Target, a DUF2017 domain-containing protein from Microbacterium: MNDRIVLVPLARLEGRHLAGLVDEFVALLTDTASDANDPGLDRLTPEAYPDDAEASAEFSRATADDLLDRRAADARTVRAALQRFVDGEGEGEDLDPLDVVIDERELDAWLRTLTALRLVIATRLSVADGVDPHDHEDPRFGVYDWLGYRLDGLIEAADARDL

Starting binder, an 87-residue minibinder: SEEEVIEILDKIIEKLEKIFAKLLPSGTSPSFVPFARFLIALLREKKRKFEEARKSGSDDAEKELKELEKLLKQMKKFFERFAKRRR

Predicted starting complex, target first:
Amino acid sequence: MNDRIVLVPLARLEGRHLAGLVDEFVALLTDTASDANDPGLDRLTPEAYPDDAEASAEFSRATADDLLDRRAADARTVRAALQRFVDGEGEGEDLDPLDVVIDERELDAWLRTLTALRLVIATRLSVADGVDPHDHEDPRFGVYDWLGYRLDGLIEAADARDL
Amino acid sequence: SEEEVIEILDKIIEKLEKIFAKLLPSGTSPSFVPFARFLIALLREKKRKFEEARKSGSDDAEKELKELEKLLKQMKKFFERFAKRRR
């Protein structure tokens, strides 16, 4: 069996920033004291049955915890691949390239994690201002657009896995 | 003063935005544009964090300013290399 890897060159600053975003995302998914009213988190945990409040609340908590655990596992897979950017802080210039090495089997974890990060960012901006999330001139969407660019590259790599 | 530092940072960010706007119509490098917008977004976020730390009297204000100054220095070197290639 041929194992394939994907090499993604990132500026050292990009890798460190992404690692920080993923760390914050893991904390959001696993913090029992987190704000349950976070609109980004609500979109990651679909509602169960609103007509049966007692049973629905208990079932929804158990199901939501399972889904959040699975998303956290994906995010930790991504975070592990970014550790070299954190370990190498202070080595070289922030804009110098360093490769992320991604196992082909981990690509789906990357796609889900970057997509979820973009959803959280867009939802928080939308709730705060009602701003069009496709306004590329608004600097608050700069990170959102950058994640989209990186996600597009990973989608292309995933497509290259064709049977 | 700290207010003067914030005004200087705003002017630098505005200059970088104008430089990027000039490059967009003449430049057709798709990878440059998302990276440039990422850098501007990061600068604005670091400026916002500095302003919050300063207003709250947080010990982190000096740390945030040092990180912002480091990023600006590296962006200046990056743009100097880019301007050299245009010549």

The target's site spans helical residues L13 to H17 and P139 to Y149, with loops around D94 and H136. The binder meets it with its second and third helices. All structures and outcomes here are computed, so every effect on binding is a prediction. Changes always refer to binder residues, and each variant is built on and compared with the running best, initially the starting binder.

What do R37K and L39A do together? Prediction: the modelled interface deteriorates. Binder R37 hydrogen-bonds to the target's H136 backbone and forms a salt bridge with D145, while L39 only grazes target L13 and L95. Lysine keeps the charge but may not reproduce arginine's spread of hydrogen bonds. The variant has no reliable pose in which to check this.

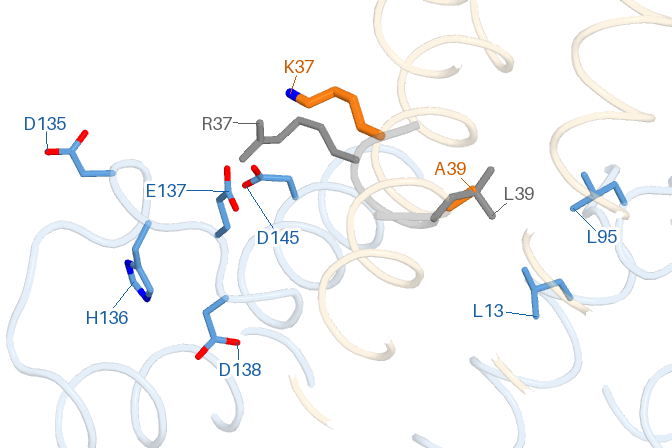
R37K and L39A with target L13, L95, H136 and D145, old side chains in gray, new ones in orange and target residues in blue. The close-ups each come from a single predicted structure, whose polar contacts are dashed; the description keeps to bonds found in a majority of the models.

What if R37K comes with F38M? Prediction: the pair is expected to hurt. Binder F38 rests against target E14, H17 and W146, and flexible methionine may fill that space less well than a flat ring. The docking is too uncertain to separate the changes.

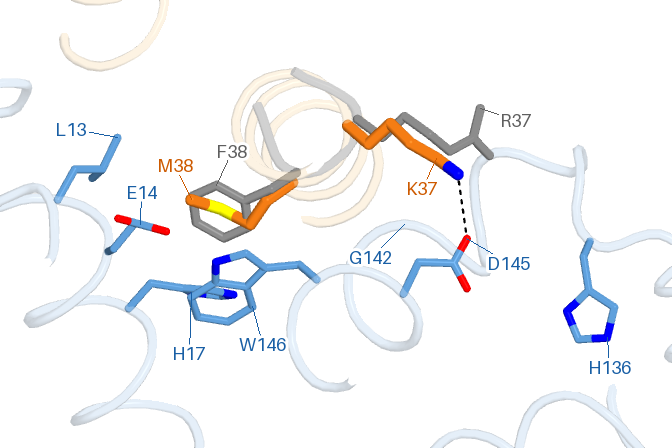
F38M and R37K near target E14, H17, D145 and W146.

How do L39G and Q74A fare? Prediction: the modelled interface improves greatly, and this becomes the running best. G39 has no steady target contact, and A74 gives up glutamine's hydrogen bond to the target's D94 backbone, only brushing D94 and L95. Binder K77 gains packing on target L95, while F35 loses A11. Smaller side chains may let the helices settle more comfortably, though neither change is tested alone.

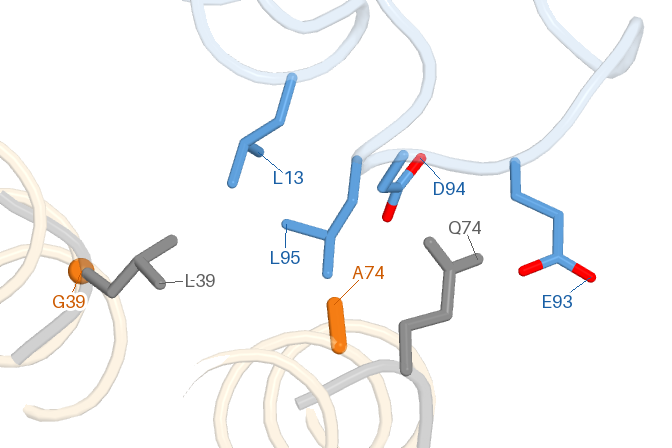
Q74A and L39G beside target L13, D94 and L95.

What follows from F38L and A41G? Prediction: binding is predicted to be severely impaired, with no dependable pose. In the running best, F38 lies against target L13, E14, H17 and W146, and A41 skims P139, G142 and V143. Leucine offers less surface, and glycine may loosen the helix.

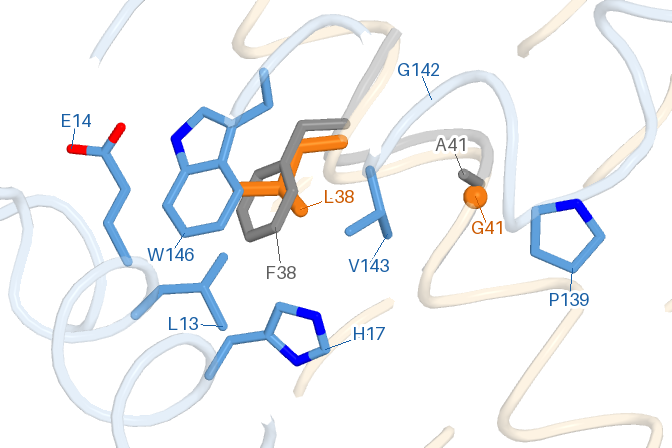
F38L and A41G among target L13, H17, G142 and W146.

Where do R37S and K70D lead? Prediction: the modelled interface deteriorates sharply. R37's hydrogen bonds to the target's H136 and D138 backbone and its bridge to D145 give way to faint serine contacts with P139 and G142. Binder K70's salt bridge with target D94 also goes, leaving two acids close together.

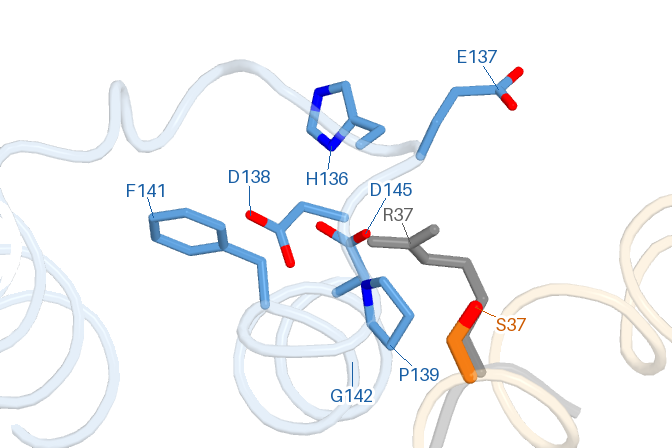
R37S with target H136, D138, G142 and D145.

What about P30W with L42Y? Prediction: these are expected to hurt badly. Binder P30 hardly meets target Y149, whereas L42 nestles against L13 and H17. Either larger ring could crowd the interface, but no trustworthy pose emerges to show it.

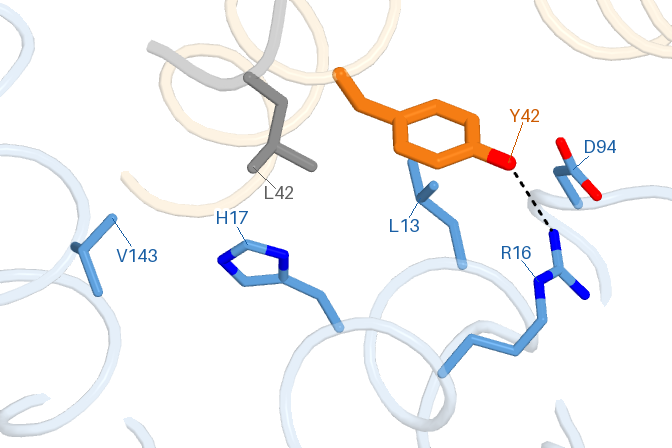
L42Y near target L13, R16 and H17.

And R37S with K70S? Prediction: the modelled interface deteriorates. S37 packs on target G142 without arginine's polar bonds, and S70 barely reaches D94. The setback is smaller than with R37S and K70D, which suggests that a negative charge beside target D94 adds a penalty.

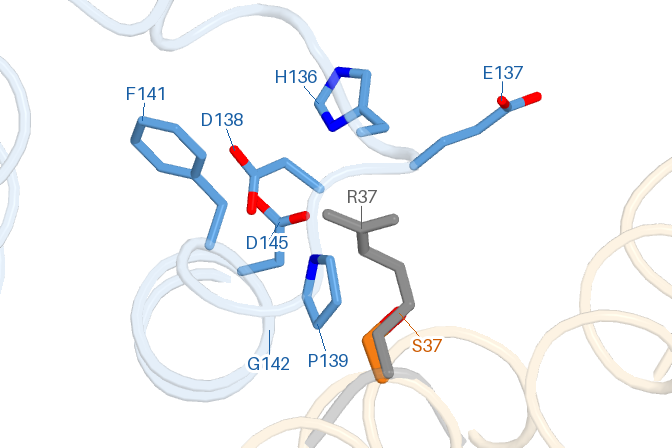
R37S beside target H136, G142 and D145.

How does R37S do alongside F35M? Prediction: the combination is predicted to impair binding. Serine only skims target G142 and D145, and M35 keeps phenylalanine's contact with E14 but not L95. Binder K77 and F78 also leave L95, and F38 leaves L13. New packing by K70 on D94 and R81 on L95 apparently cannot compensate.

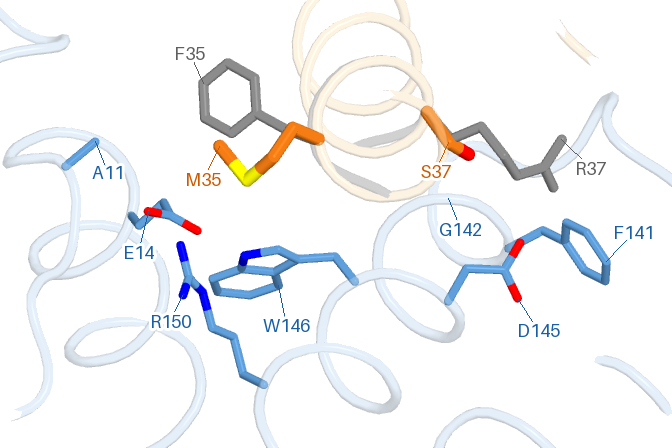
R37S and F35M with target E14, G142 and D145.

What is the effect of R37H and F78Y? Prediction: they are expected to hurt. Histidine keeps the backbone hydrogen bonds to target H136 and D138 and packs on F141 and G142, but the D145 salt bridge becomes a hydrogen bond. Y78 rests on target L95 as phenylalanine does. The lost charge may matter, as may the added hydroxyl.

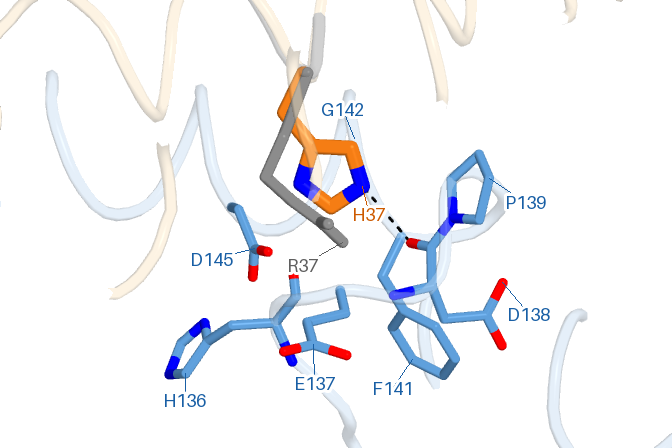
R37H among target H136, D138, F141 and D145.

What happens with R37L and F78R? Prediction: the modelled interface deteriorates heavily, and the binder's placement is uncertain. Leucine cannot supply R37's polar bonds, and arginine puts a charge where F78 covers the target's hydrophobic L95. Both are plausible costs.

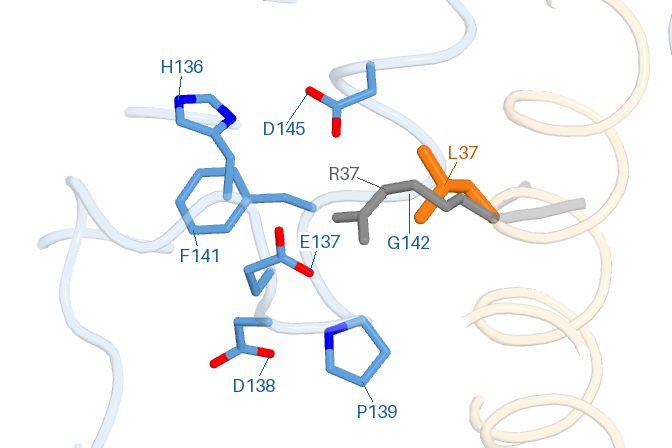
R37L laid onto the earlier design's pose, near target H136, D138 and D145.

What do A21Q and I40L bring? Prediction: they are expected to help, and both join the running best. Neither position touches the target steadily, before or after, so contacts do not explain the gain. An effect on the binder's own fold is possible.

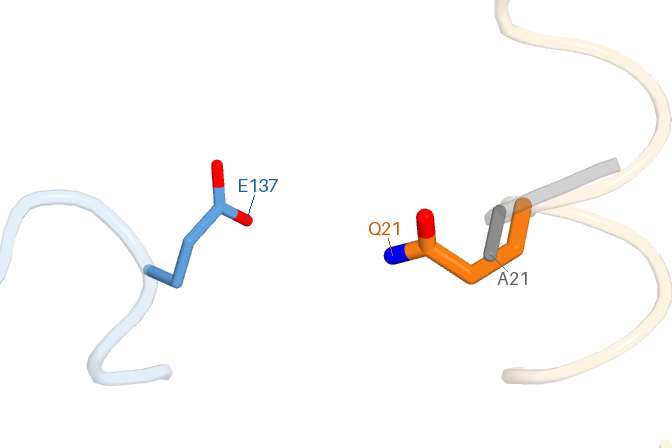
A21Q shown with target E137.

How do R37H and L42I work out? Prediction: a large loss in modelled binding, without a reliable pose. Histidine lacks R37's dependable positive charge for target D145. Isoleucine branches nearer the backbone than L42 and may fit less well against target L13 and H17.

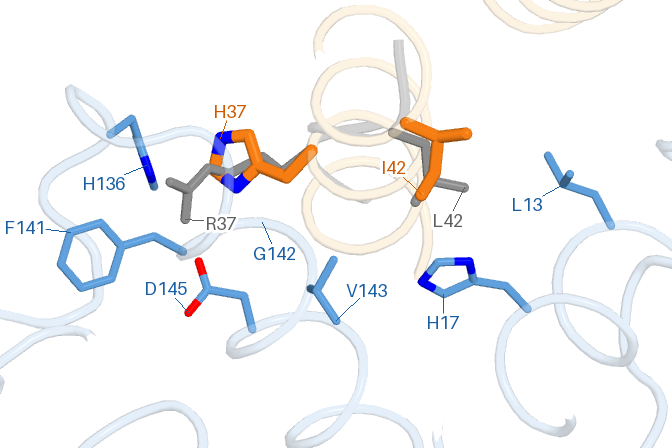
R37H and L42I near target L13, H17, H136 and D145.

What if R37L is paired with R81L? Prediction: the modelled interface deteriorates greatly, leaving the docking unresolved. Binder R81 only brushes target L95, so losing R37's bonds to H136, D138 and D145 seems the likelier cause.

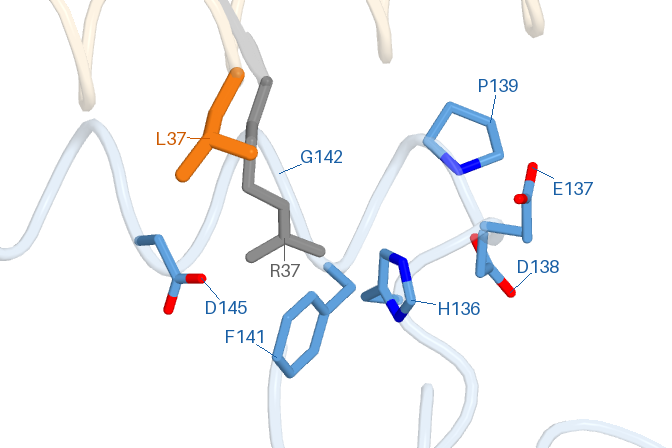
R37L beside target H136, D138 and D145.

Where do P34G and R81Y take the design? Prediction: they are expected to hurt substantially, and no convincing pose results. Binder P34 packs on target Y149, and glycine removes that side chain while adding flexibility. Tyrosine's bulk at position 81, near target L95, could also contribute.

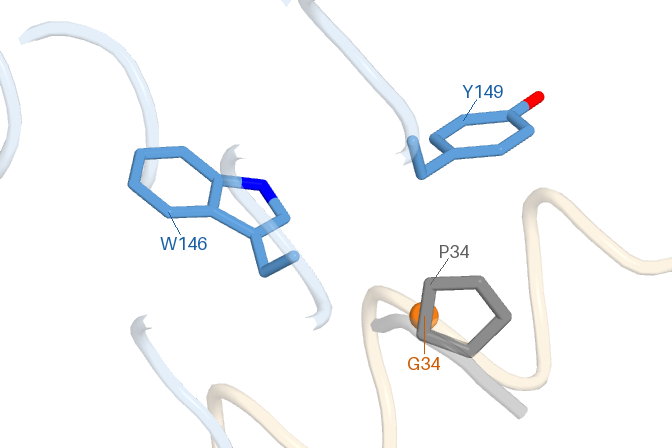
P34G laid onto the earlier design's pose, with target W146 and Y149.

What comes of F38Q and F78R? Prediction: binding is predicted to suffer greatly, with placement again uncertain. F38 sits among target L13, E14, H17, V143 and W146, and F78 covers L95. Polar replacements probably suit these largely hydrophobic contacts poorly.

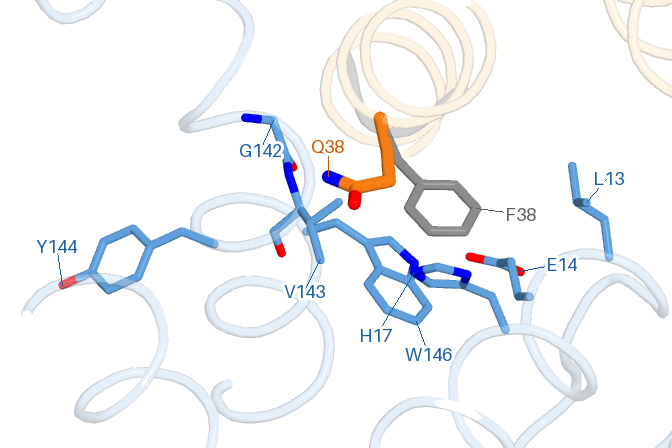
F38Q laid onto the earlier design's pose, among target L13, H17, V143 and W146.

How about P34M with K70H? Prediction: the modelled interface is about as good as before, and the running best stays. M34 keeps contact with target Y149 and adds D145. H70 loses the D94 salt bridge but also lysine's unfavorable closeness to target R16. Binder F35 gains L13 while F38 loses V143, so gains and losses may cancel.

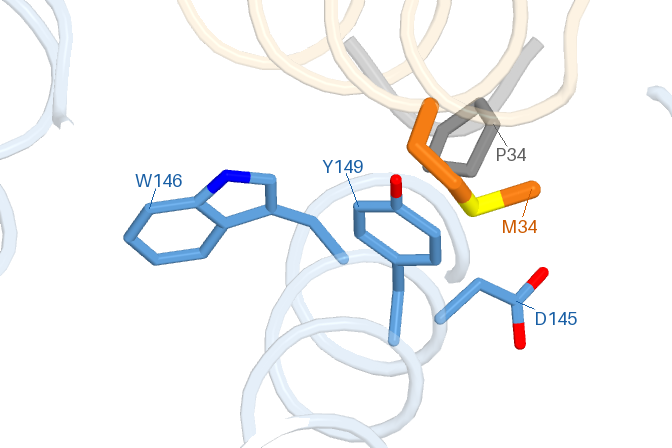
P34M next to target D145, W146 and Y149.

What do P34A and K47F do? Prediction: the pair is predicted to improve binding, and both changes are kept. Helix-friendly alanine preserves proline's contact with target Y149, and binder P30 now packs there too, while F38 loses V143. Position 47 has no steady target contact either way. A better seat against Y149 is plausible, but the credit cannot be divided.

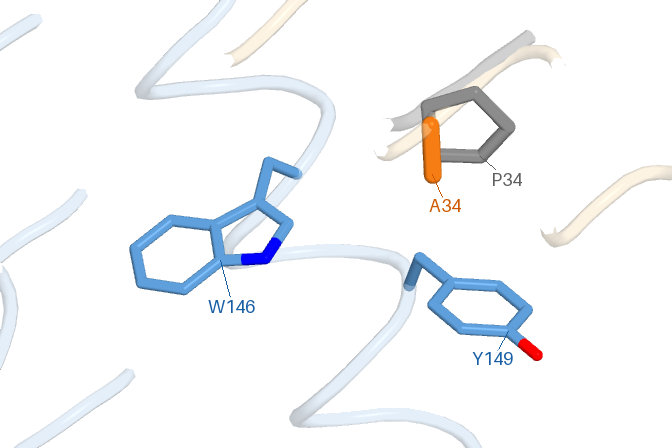
P34A beside target W146 and Y149.

This variant is the best overall, with a confidently modelled interface and far better predicted binding than the start. It carries A21Q, P34A, L39G, I40L, K47F and Q74A.

Final binder: SEEEVIEILDKIIEKLEKIFQKLLPSGTSPSFVAFARFGLALLREKFRKFEEARKSGSDDAEKELKELEKLLKAMKKFFERFAKRRR

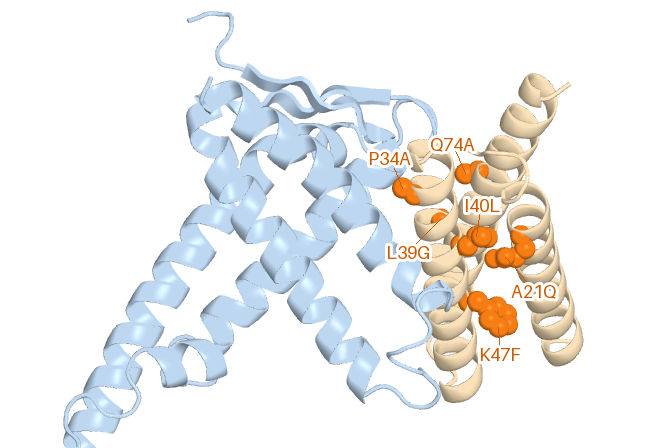
The whole final complex, with the target pale blue, the binder pale orange and side chains that differ from the start as orange spheres.

For this target, the predictions favor arginine at binder position 37, bonding to the H136 and D138 backbone and pairing with D145. Every variant replacing it fares worse, though always with a second change. They also favor F38 against target L13, E14, H17 and W146, L42 against L13 and H17, and F35 and F78 around L95. Target Y149 is covered by binder P30, S31 and a nonpolar side chain at 34, alanine in the best design. Binder K70 and K77 complement target D94 and E93, although the K70 bridge appears negotiable. Small residues at 39 and 74 do well together. The predictions argue against an acid at 70 and, less directly, against polar replacements at 38 or 78, extra bulk at 30 or 42, and glycine at 34 or 41.